The target is a DUF4288 domain-containing protein.

Target sequence: MFWVIDTKVKVLPQSSLPQDGSTFYFGRSIVPDESRENAVARLTATLEEDFMLVEEVSRVATYDSQQWDTEADEDYETKESYEEARQTGGIVFGCFASELSMED

Starting nanobody (both chains are numbered sequentially): EVQLVESGGGVVQPGGSLRLSCAASGFTIRRSQLYWYRQAAGIERELIASIDGYGNTYYVDSVKGRFTISRDNSENTMYLQMNSLRAEDTGLYYCAAFVFGNEPEEPFRTYWGQGTLVTVSS

Computed backbone of the complex, before any changes:
Amino acid sequence: MFWVIDTKVKVLPQSSLPQDGSTFYFGRSIVPDESRENAVARLTATLEEDFMLVEEVSRVATYDSQQWDTEADEDYETKESYEEARQTGGIVFGCFASELSMED
Amino acid sequence: EVQLVESGGGVVQPGGSLRLSCAASGFTIRRSQLYWYRQAAGIERELIASIDGYGNTYYVDSVKGRFTISRDNSENTMYLQMNSLRAEDTGLYYCAAFVFGNEPEEPFRTYWGQGTLVTVSS
Repeated sequence: MFWVIDTKVKVLPQSSLPQDGSTFYFGRSIVPDESRENAVARLTATLEEDFMLVEEVSRVATYDSQQWDTEADEDYETKESYEEARQTGGIVFGCFASELSMED
Repeated sequence: EVQLVESGGGVVQPGGSLRLSCAASGFTIRRSQLYWYRQAAGIERELIASIDGYGNTYYVDSVKGRFTISRDNSENTMYLQMNSLRAEDTGLYYCAAFVFGNEPEEPFRTYWGQGTLVTVSS
């Protein structure tokens, strides 16, 4: 089972994620797990290893190819992440958008 | 082998324009967070612009309105259009990509190019 998890993270200065002065960053990740609770816990722990502290989990849903099968960049990214997670059996992270980059 | 190769640097007068390119190989840029940095002599490398996989962009105040970051996923190439260049824009320009590593202990990785020199002189 593959979970699509959207997170709001606070990125600390020690993180390897390049920073633009934003406090919060937003990302979508794919987690292969049989349990929703395990999937969220594993994602949170992995992000925290790189000093990305989960402040909010805004979405937890199972991957459904019909829901994510559009030409929009977001859906294409989710589909590509799913295919990689299916092939590797590991967590796959998408891009983390900074709050400043999203404000325009 | 993952590589980023910058090109398009050169000598230009104040007020001029340049377009930098960053060609990627060994990975697809579509899934990457992409960055331009610059380094002037005696200064640490600084982030100047970024673009993510969703199309969101960020610019530091000193280049906002003058520089435009973009990418062409079909060419696996990122660009920086630099207009209204100033003497203080002189420096070595690097592209970078933040991607997932294939290693369990290092799930994230940043790749860097070698840099391309931009000189703005009167």

All structures and binding effects here are computed rather than measured, and they may be mistaken.

The first mutant is Phe98Ile, in CDR3 of the nanobody, where the phenylalanine ring lies against the target loop formed by Ser16, Leu17 and Pro18. The mutation is predicted to be harmful, so the starting nanobody remains the parent sequence. No reliable binding geometry emerges, but a short, branched side chain probably cannot cover the loop as a broad ring does.

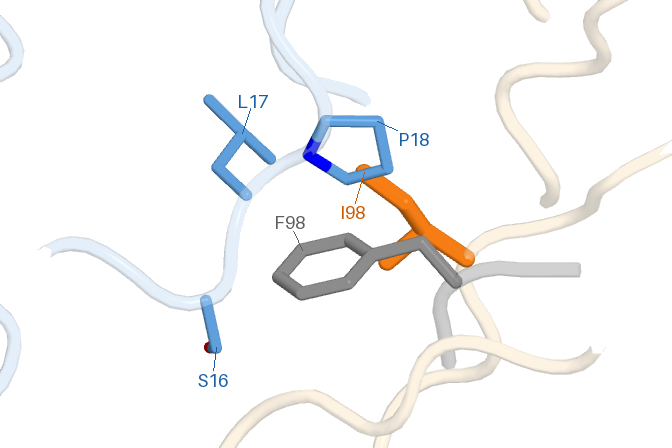
Phe98Ile beside target Ser16, Leu17 and Pro18, with the old side chain gray, the new one orange and target residues blue. The close-ups each come from a single predicted structure, whose polar contacts are dashed; the text goes by what most predictions agree on, which may be fewer bonds.

Arg30Met changes a CDR1 arginine that rests on target Tyr76. Computed binding goes down, and arginine stays. The mutant's placement is too uncertain to read contacts from. Methionine is long but uncharged, so it may be a poorer match for the acidic target residues around Tyr76.

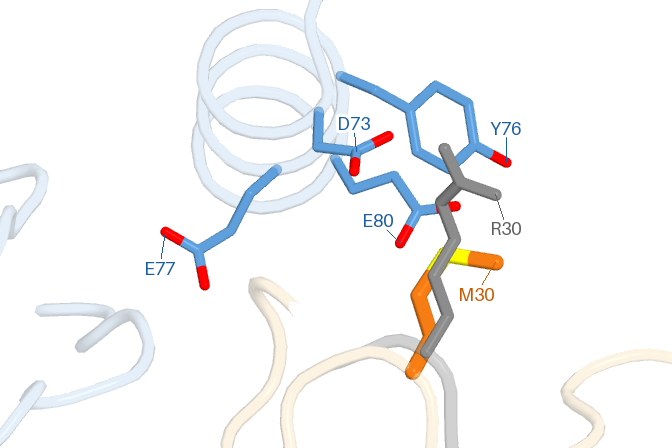
Arg30Met with target Asp73, Tyr76, Glu77 and Glu80.

In CDR2, Asn56Lys replaces a small amide that touches target Ser101. The modelled interaction gets weaker, and the mutation is dropped. With no trustworthy structure to inspect, either the length or the charge of lysine could be responsible.

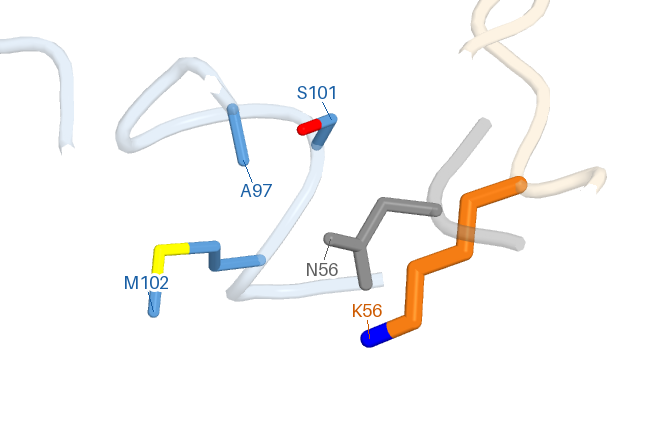
Asn56Lys near target Ala97, Ser101 and Met102.

Asn56Tyr puts an aromatic ring at the same contact with target Ser101. This too is predicted to be harmful, and the complex is again uncertain. Two chemically different, larger side chains both fall short, which suggests that the site prefers something compact. Asn56 is retained.

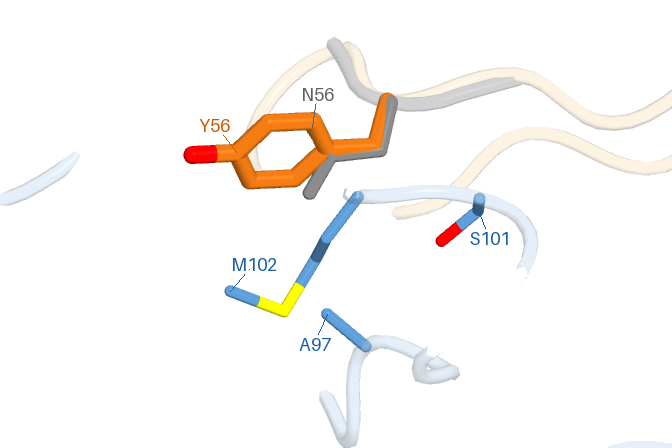
Asn56Tyr near target Ala97, Ser101 and Met102.

Tyr35Met exchanges the CDR1 ring that sits on target Pro18 for a flexible chain. Computed binding falls, leaving the parent sequence unchanged. The new contacts cannot be assigned reliably, but aromatic rings generally stack well on proline, and methionine may not reproduce that fit.

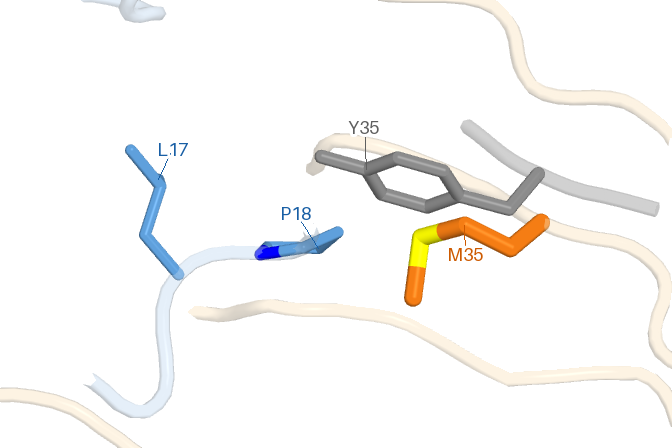
Tyr35Met beside target Leu17 and Pro18.

Pro104Asn alters a CDR3 proline that has no consistent contact with the target. The modelled interaction gets stronger, and this mutant becomes the parent sequence. Asn104 hydrogen-bonds to the backbone of target Thr88. Nearby, binder Asn102 gains a hydrogen bond to target Glu84, and binder Phe100 now reaches target Cys95 and Phe96. Replacing proline plausibly both supplies a polar group and frees the loop to settle against the target.

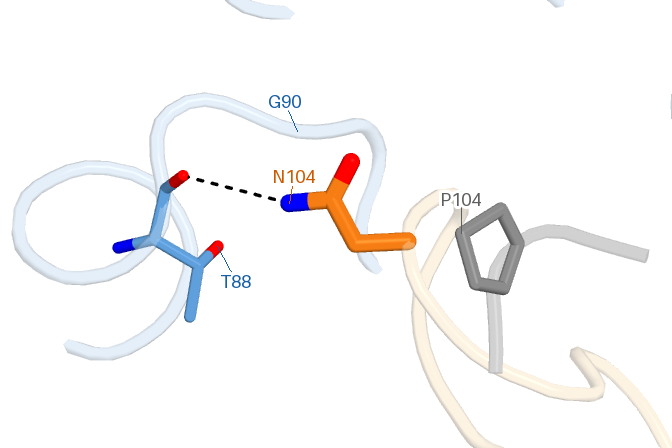
Pro104Asn with target Thr88 and Gly90.

On this new parent sequence, Phe98Leu swaps the ring lying on target Ser16, Leu17 and Pro18 for an aliphatic side chain. Computed binding goes down, and phenylalanine is kept. The prediction offers no dependable arrangement, but as with isoleucine, hydrophobicity alone seems insufficient.

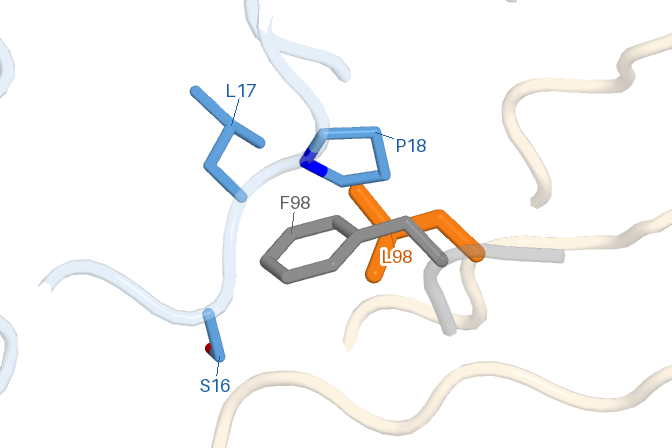
Phe98Leu beside target Ser16, Leu17 and Pro18.

Asp52Ser shortens and neutralizes a CDR2 residue that only grazes target Ala97 and Ser101. The mutation is predicted to be harmful and is set aside. Ser52 sits against target Ala97, and binder Arg30 gains a salt bridge to target Glu77. However, binder Tyr54 loses its contacts with target Glu74 and Glu77, and binder Glu103 loses a hydrogen bond to the backbone of target Ile91. Aspartate may matter mainly for positioning other binder residues.

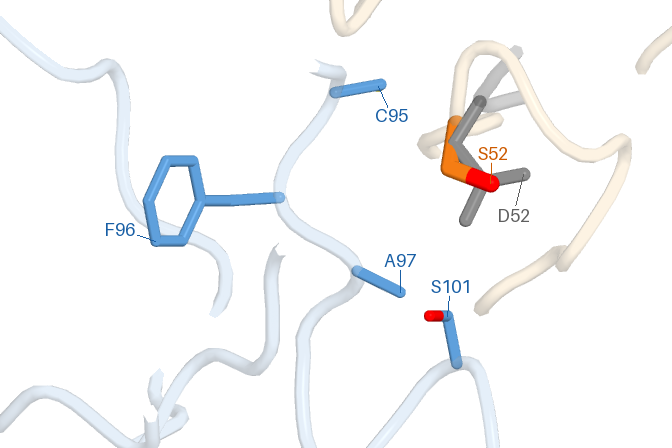
Asp52Ser with target Cys95, Phe96, Ala97 and Ser101.

Gln33Ile changes a CDR1 glutamine that touches target Cys95 and hydrogen-bonds to the backbone of target Phe96. Computed binding goes up sharply, and Ile33 joins Asn104 in the parent sequence. Isoleucine cannot make that hydrogen bond and only brushes target Tyr25, Cys95 and Phe96. Binder Asn104 shifts from the backbone of target Thr88 to its side chain and to the backbone of target Gly90, while binder Tyr54 leaves target Glu74. A nonpolar residue may suit the largely hydrophobic surroundings of position 33, though the contacts do not explain so large a gain.

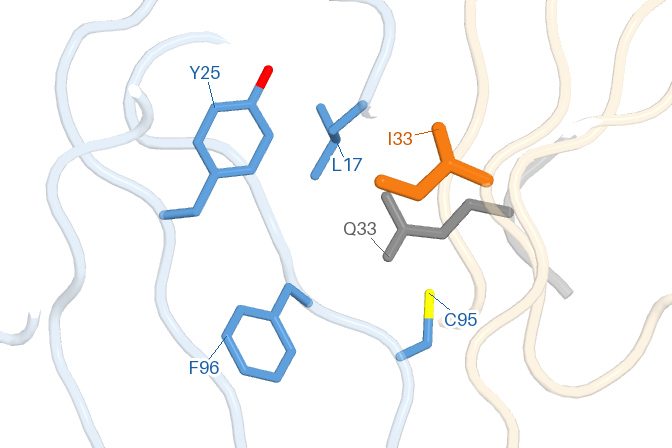
Gln33Ile among target Leu17, Tyr25, Cys95 and Phe96.

Phe98Leu returns in the Ile33 background, where the ring contacts target Met52 as well as Ser16, Leu17 and Pro18. The modelled interaction gets much weaker, so Phe98 stays. Leucine reaches only target Leu17 and Pro18, and binder Arg31, Tyr35 and Asn104 each lose a hydrogen bond to the target. The ring appears to span a space that leucine cannot, helping to seat the rest of the interface.

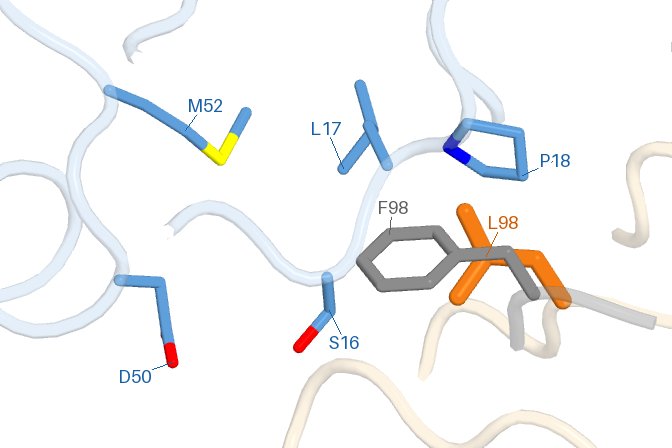
Phe98Leu with target Ser16, Leu17, Pro18, Asp50 and Met52.

Thr57Asn modifies a CDR2 residue in marginal contact with target Ser101. It is predicted to be harmless but brings no gain, and is not carried forward. Asparagine merely skims target Ser101 and Asp104, consistent with a peripheral position that contributes little.

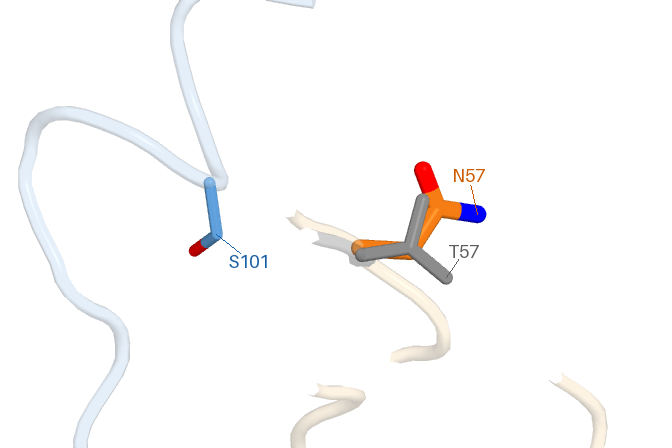
Thr57Asn beside target Ser101.

Phe100Pro replaces a CDR3 ring that lies along the target strand from Phe93 to Phe96. The mutation is predicted to be helpful and enters the parent sequence. Proline still contacts target Phe93, Gly94 and Phe96, and binder Ile33 and Phe98 now also press on target Phe96. Binder Tyr54 loses a hydrogen bond to the backbone of target Cys95, and binder Asn104 reverts to its bond with the backbone of target Thr88. A smaller, more rigid residue may let its neighbours close in around target Phe96.

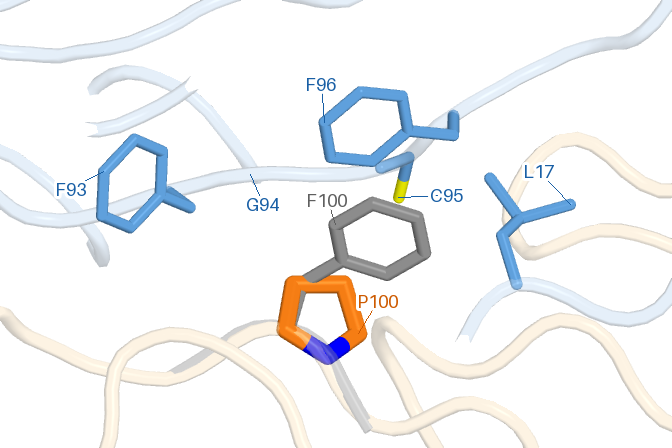
Phe100Pro with target Leu17 and Phe93 through Phe96.

Phe98Trp enlarges the ring that now touches target Ser16, Leu17, Pro18, Met52 and Phe96. Computed binding is essentially unchanged, and the parent sequence keeps phenylalanine. Tryptophan preserves these contacts and adds a hydrogen bond to target Ser16. Binder Ile33 gains contact with target Tyr25, while binder Pro100 loses target Phe96. Set beside isoleucine and leucine, this suggests that a broad aromatic face is what counts here.

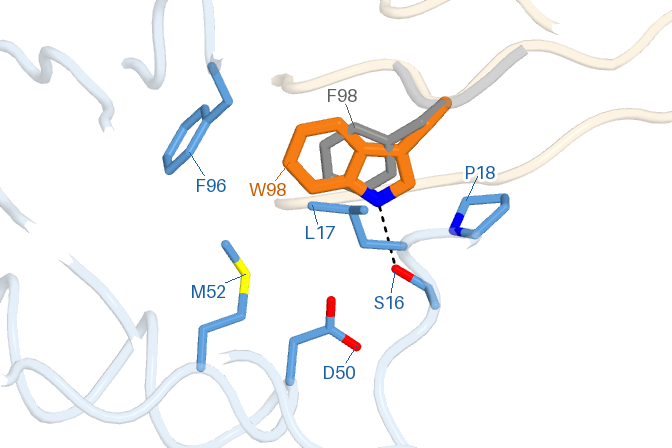
Phe98Trp among target Ser16, Leu17, Pro18, Met52 and Phe96.

Tyr54Pro changes a CDR2 tyrosine that leans on target Glu74 and Cys95. The modelled interaction weakens, and tyrosine is retained. Proline contacts target Asp75, Tyr76 and Cys95, and binder Ile33, Asp52 and Asn56 pick up contacts, but binder Tyr58 loses its hydrogen bond to the backbone of target Asp20. Proline may reshape CDR2 at a cost that the new contacts do not repay.

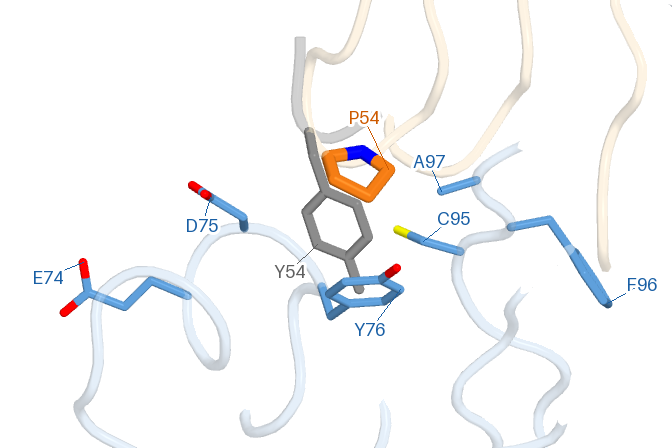
Tyr54Pro near target Glu74, Asp75, Tyr76 and Cys95.

Arg31Lys alters a CDR1 arginine that forms a salt bridge with target Glu84, hydrogen-bonds to the backbone of target Phe93 and lies over target Gly94 and Cys95. The exchange is predicted to be harmless, with no advantage, so arginine stays. Lysine keeps everything but the salt bridge, and binder Tyr54 gains packing and a hydrogen bond with target Glu77. That salt bridge thus seems dispensable, or at least replaceable.

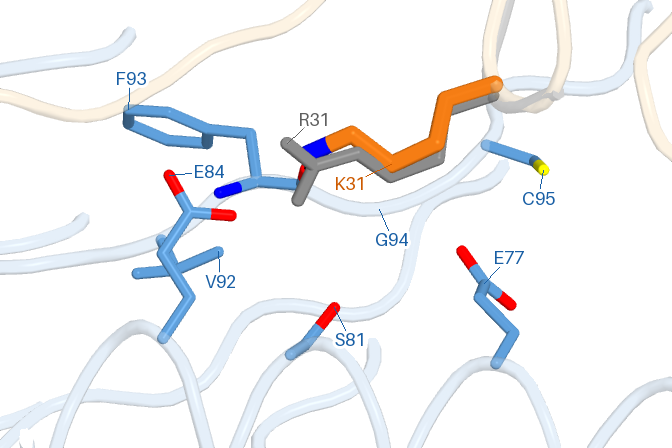
Arg31Lys with target Glu77, Glu84, Phe93, Gly94 and Cys95.

Thr110Tyr replaces a CDR3 threonine that hydrogen-bonds to the backbone of target Ser16 and touches target Pro18. Computed binding goes down, and the mutation is dropped. Tyrosine covers target Ser16, Leu17 and Pro18 and hydrogen-bonds to target Asp50, but the backbone bond disappears, and binder Phe98 loses contact with target Ser16 and Pro18. The two binder rings probably compete for the same loop.

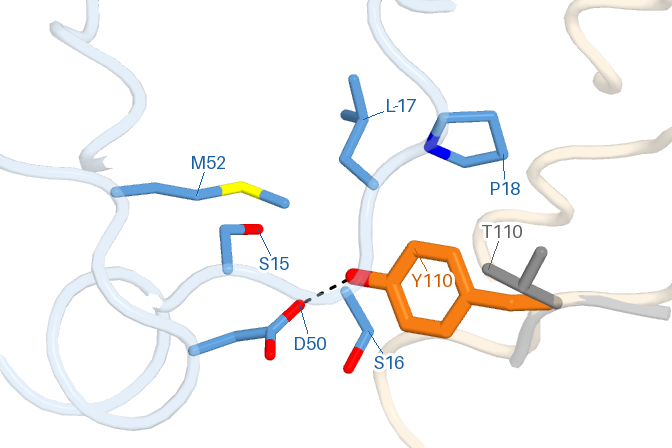
Thr110Tyr beside target Ser16, Leu17, Pro18 and Asp50.

Glu103Phe changes a CDR3 glutamate that forms a salt bridge with target Arg42, rests on target Gly90 and Ile91, and hydrogen-bonds to the latter's backbone. The modelled interaction gets weaker, so glutamate remains. Phenylalanine touches target Thr88 and Gly90 but makes none of those polar interactions. Binder Arg31 also loses its bond to target Phe93, and binder Pro100 its contact with target Gly94. Glutamate likely anchors the loop in a way that nonpolar bulk cannot.

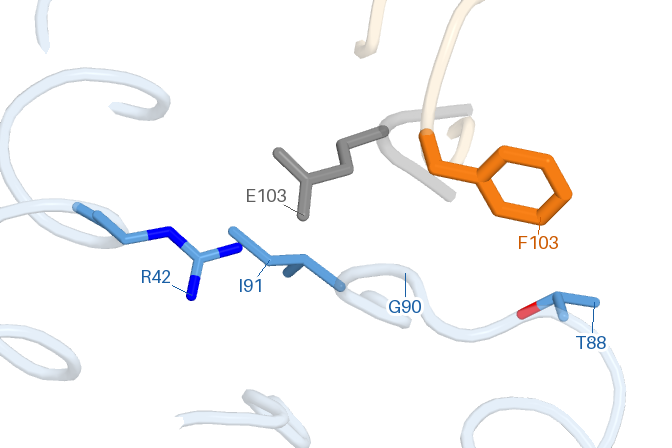
Glu103Phe with target Arg42, Thr88, Gly90 and Ile91.

Arg31Tyr puts a ring in place of the arginine that engages target Glu84 and the strand from Phe93 to Cys95. It is predicted to be harmful and is not adopted. Tyrosine contacts target Glu77 and Cys95 and hydrogen-bonds to target Glu80, while binder Arg30 and Tyr54 gain contacts with target Tyr76 and Glu77, respectively. Since lysine gives up the salt bridge without penalty, the likelier cost is the loss of positive charge or of the hold on target Phe93 and Gly94.

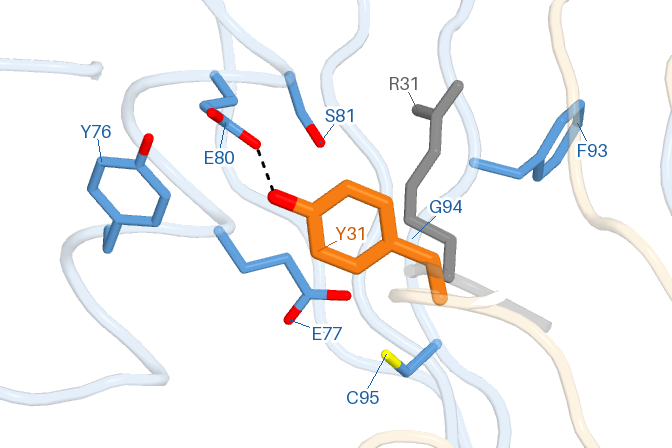
Arg31Tyr with target Glu77, Glu80, Phe93, Gly94 and Cys95.

The best design overall is Gln33Ile/Phe100Pro/Pro104Asn. Its predicted binding is far stronger than that of the starting nanobody, and its interface is modelled with confidence.

Final sequence: EVQLVESGGGVVQPGGSLRLSCAASGFTIRRSILYWYRQAAGIERELIASIDGYGNTYYVDSVKGRFTISRDNSENTMYLQMNSLRAEDTGLYYCAAFVPGNENEEPFRTYWGQGTLVTVSS

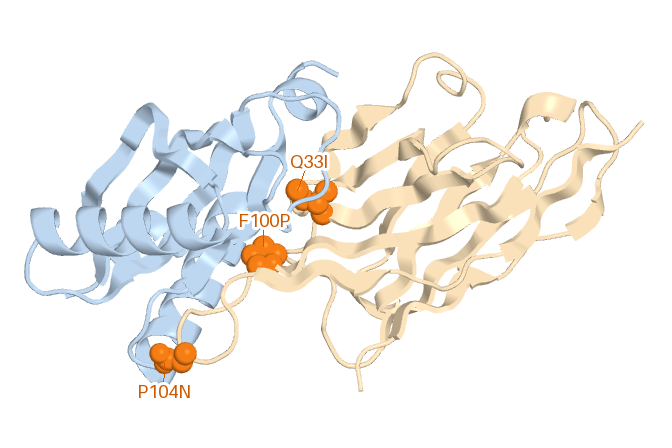
The final complex, with the target pale blue, the binder pale orange and the Gln33Ile/Phe100Pro/Pro104Asn side chains as orange spheres.

The predictions favor a binder that fits closely along the target strand from Val92 to Ala97, especially around Phe96. On the binder, this means nonpolar isoleucine at 33, compact proline at 100, and a long, positive arginine or lysine at 31 that reaches the backbone of target Phe93. In the final model, binder Gly101 also pairs with that backbone, and binder Pro107 and Phe108 add nonpolar packing, though these positions are untested.

Against the target loop from Ser16 to Asp20, the predictions favor phenylalanine or tryptophan at binder position 98, supported by Tyr35 and a small, hydrogen-bonding Thr110. Toward target Arg42 and the stretch from Thr88 to Ile91, they favor polar partners, namely binder Glu103 and Asn104. Binder Arg30, Asp52, Tyr54 and Asn56 each fare better than the replacements tried, while position 57 accepts threonine or asparagine.

The binder changes to avoid, by these predictions, are aliphatic side chains at 35 or 98, bulky ones at 56 or 110, proline at 54 or 104, and loss of charge at 30, 31, 52 or 103. A new contact is not enough to recommend a mutation, because it may come at the expense of those already holding the interface together.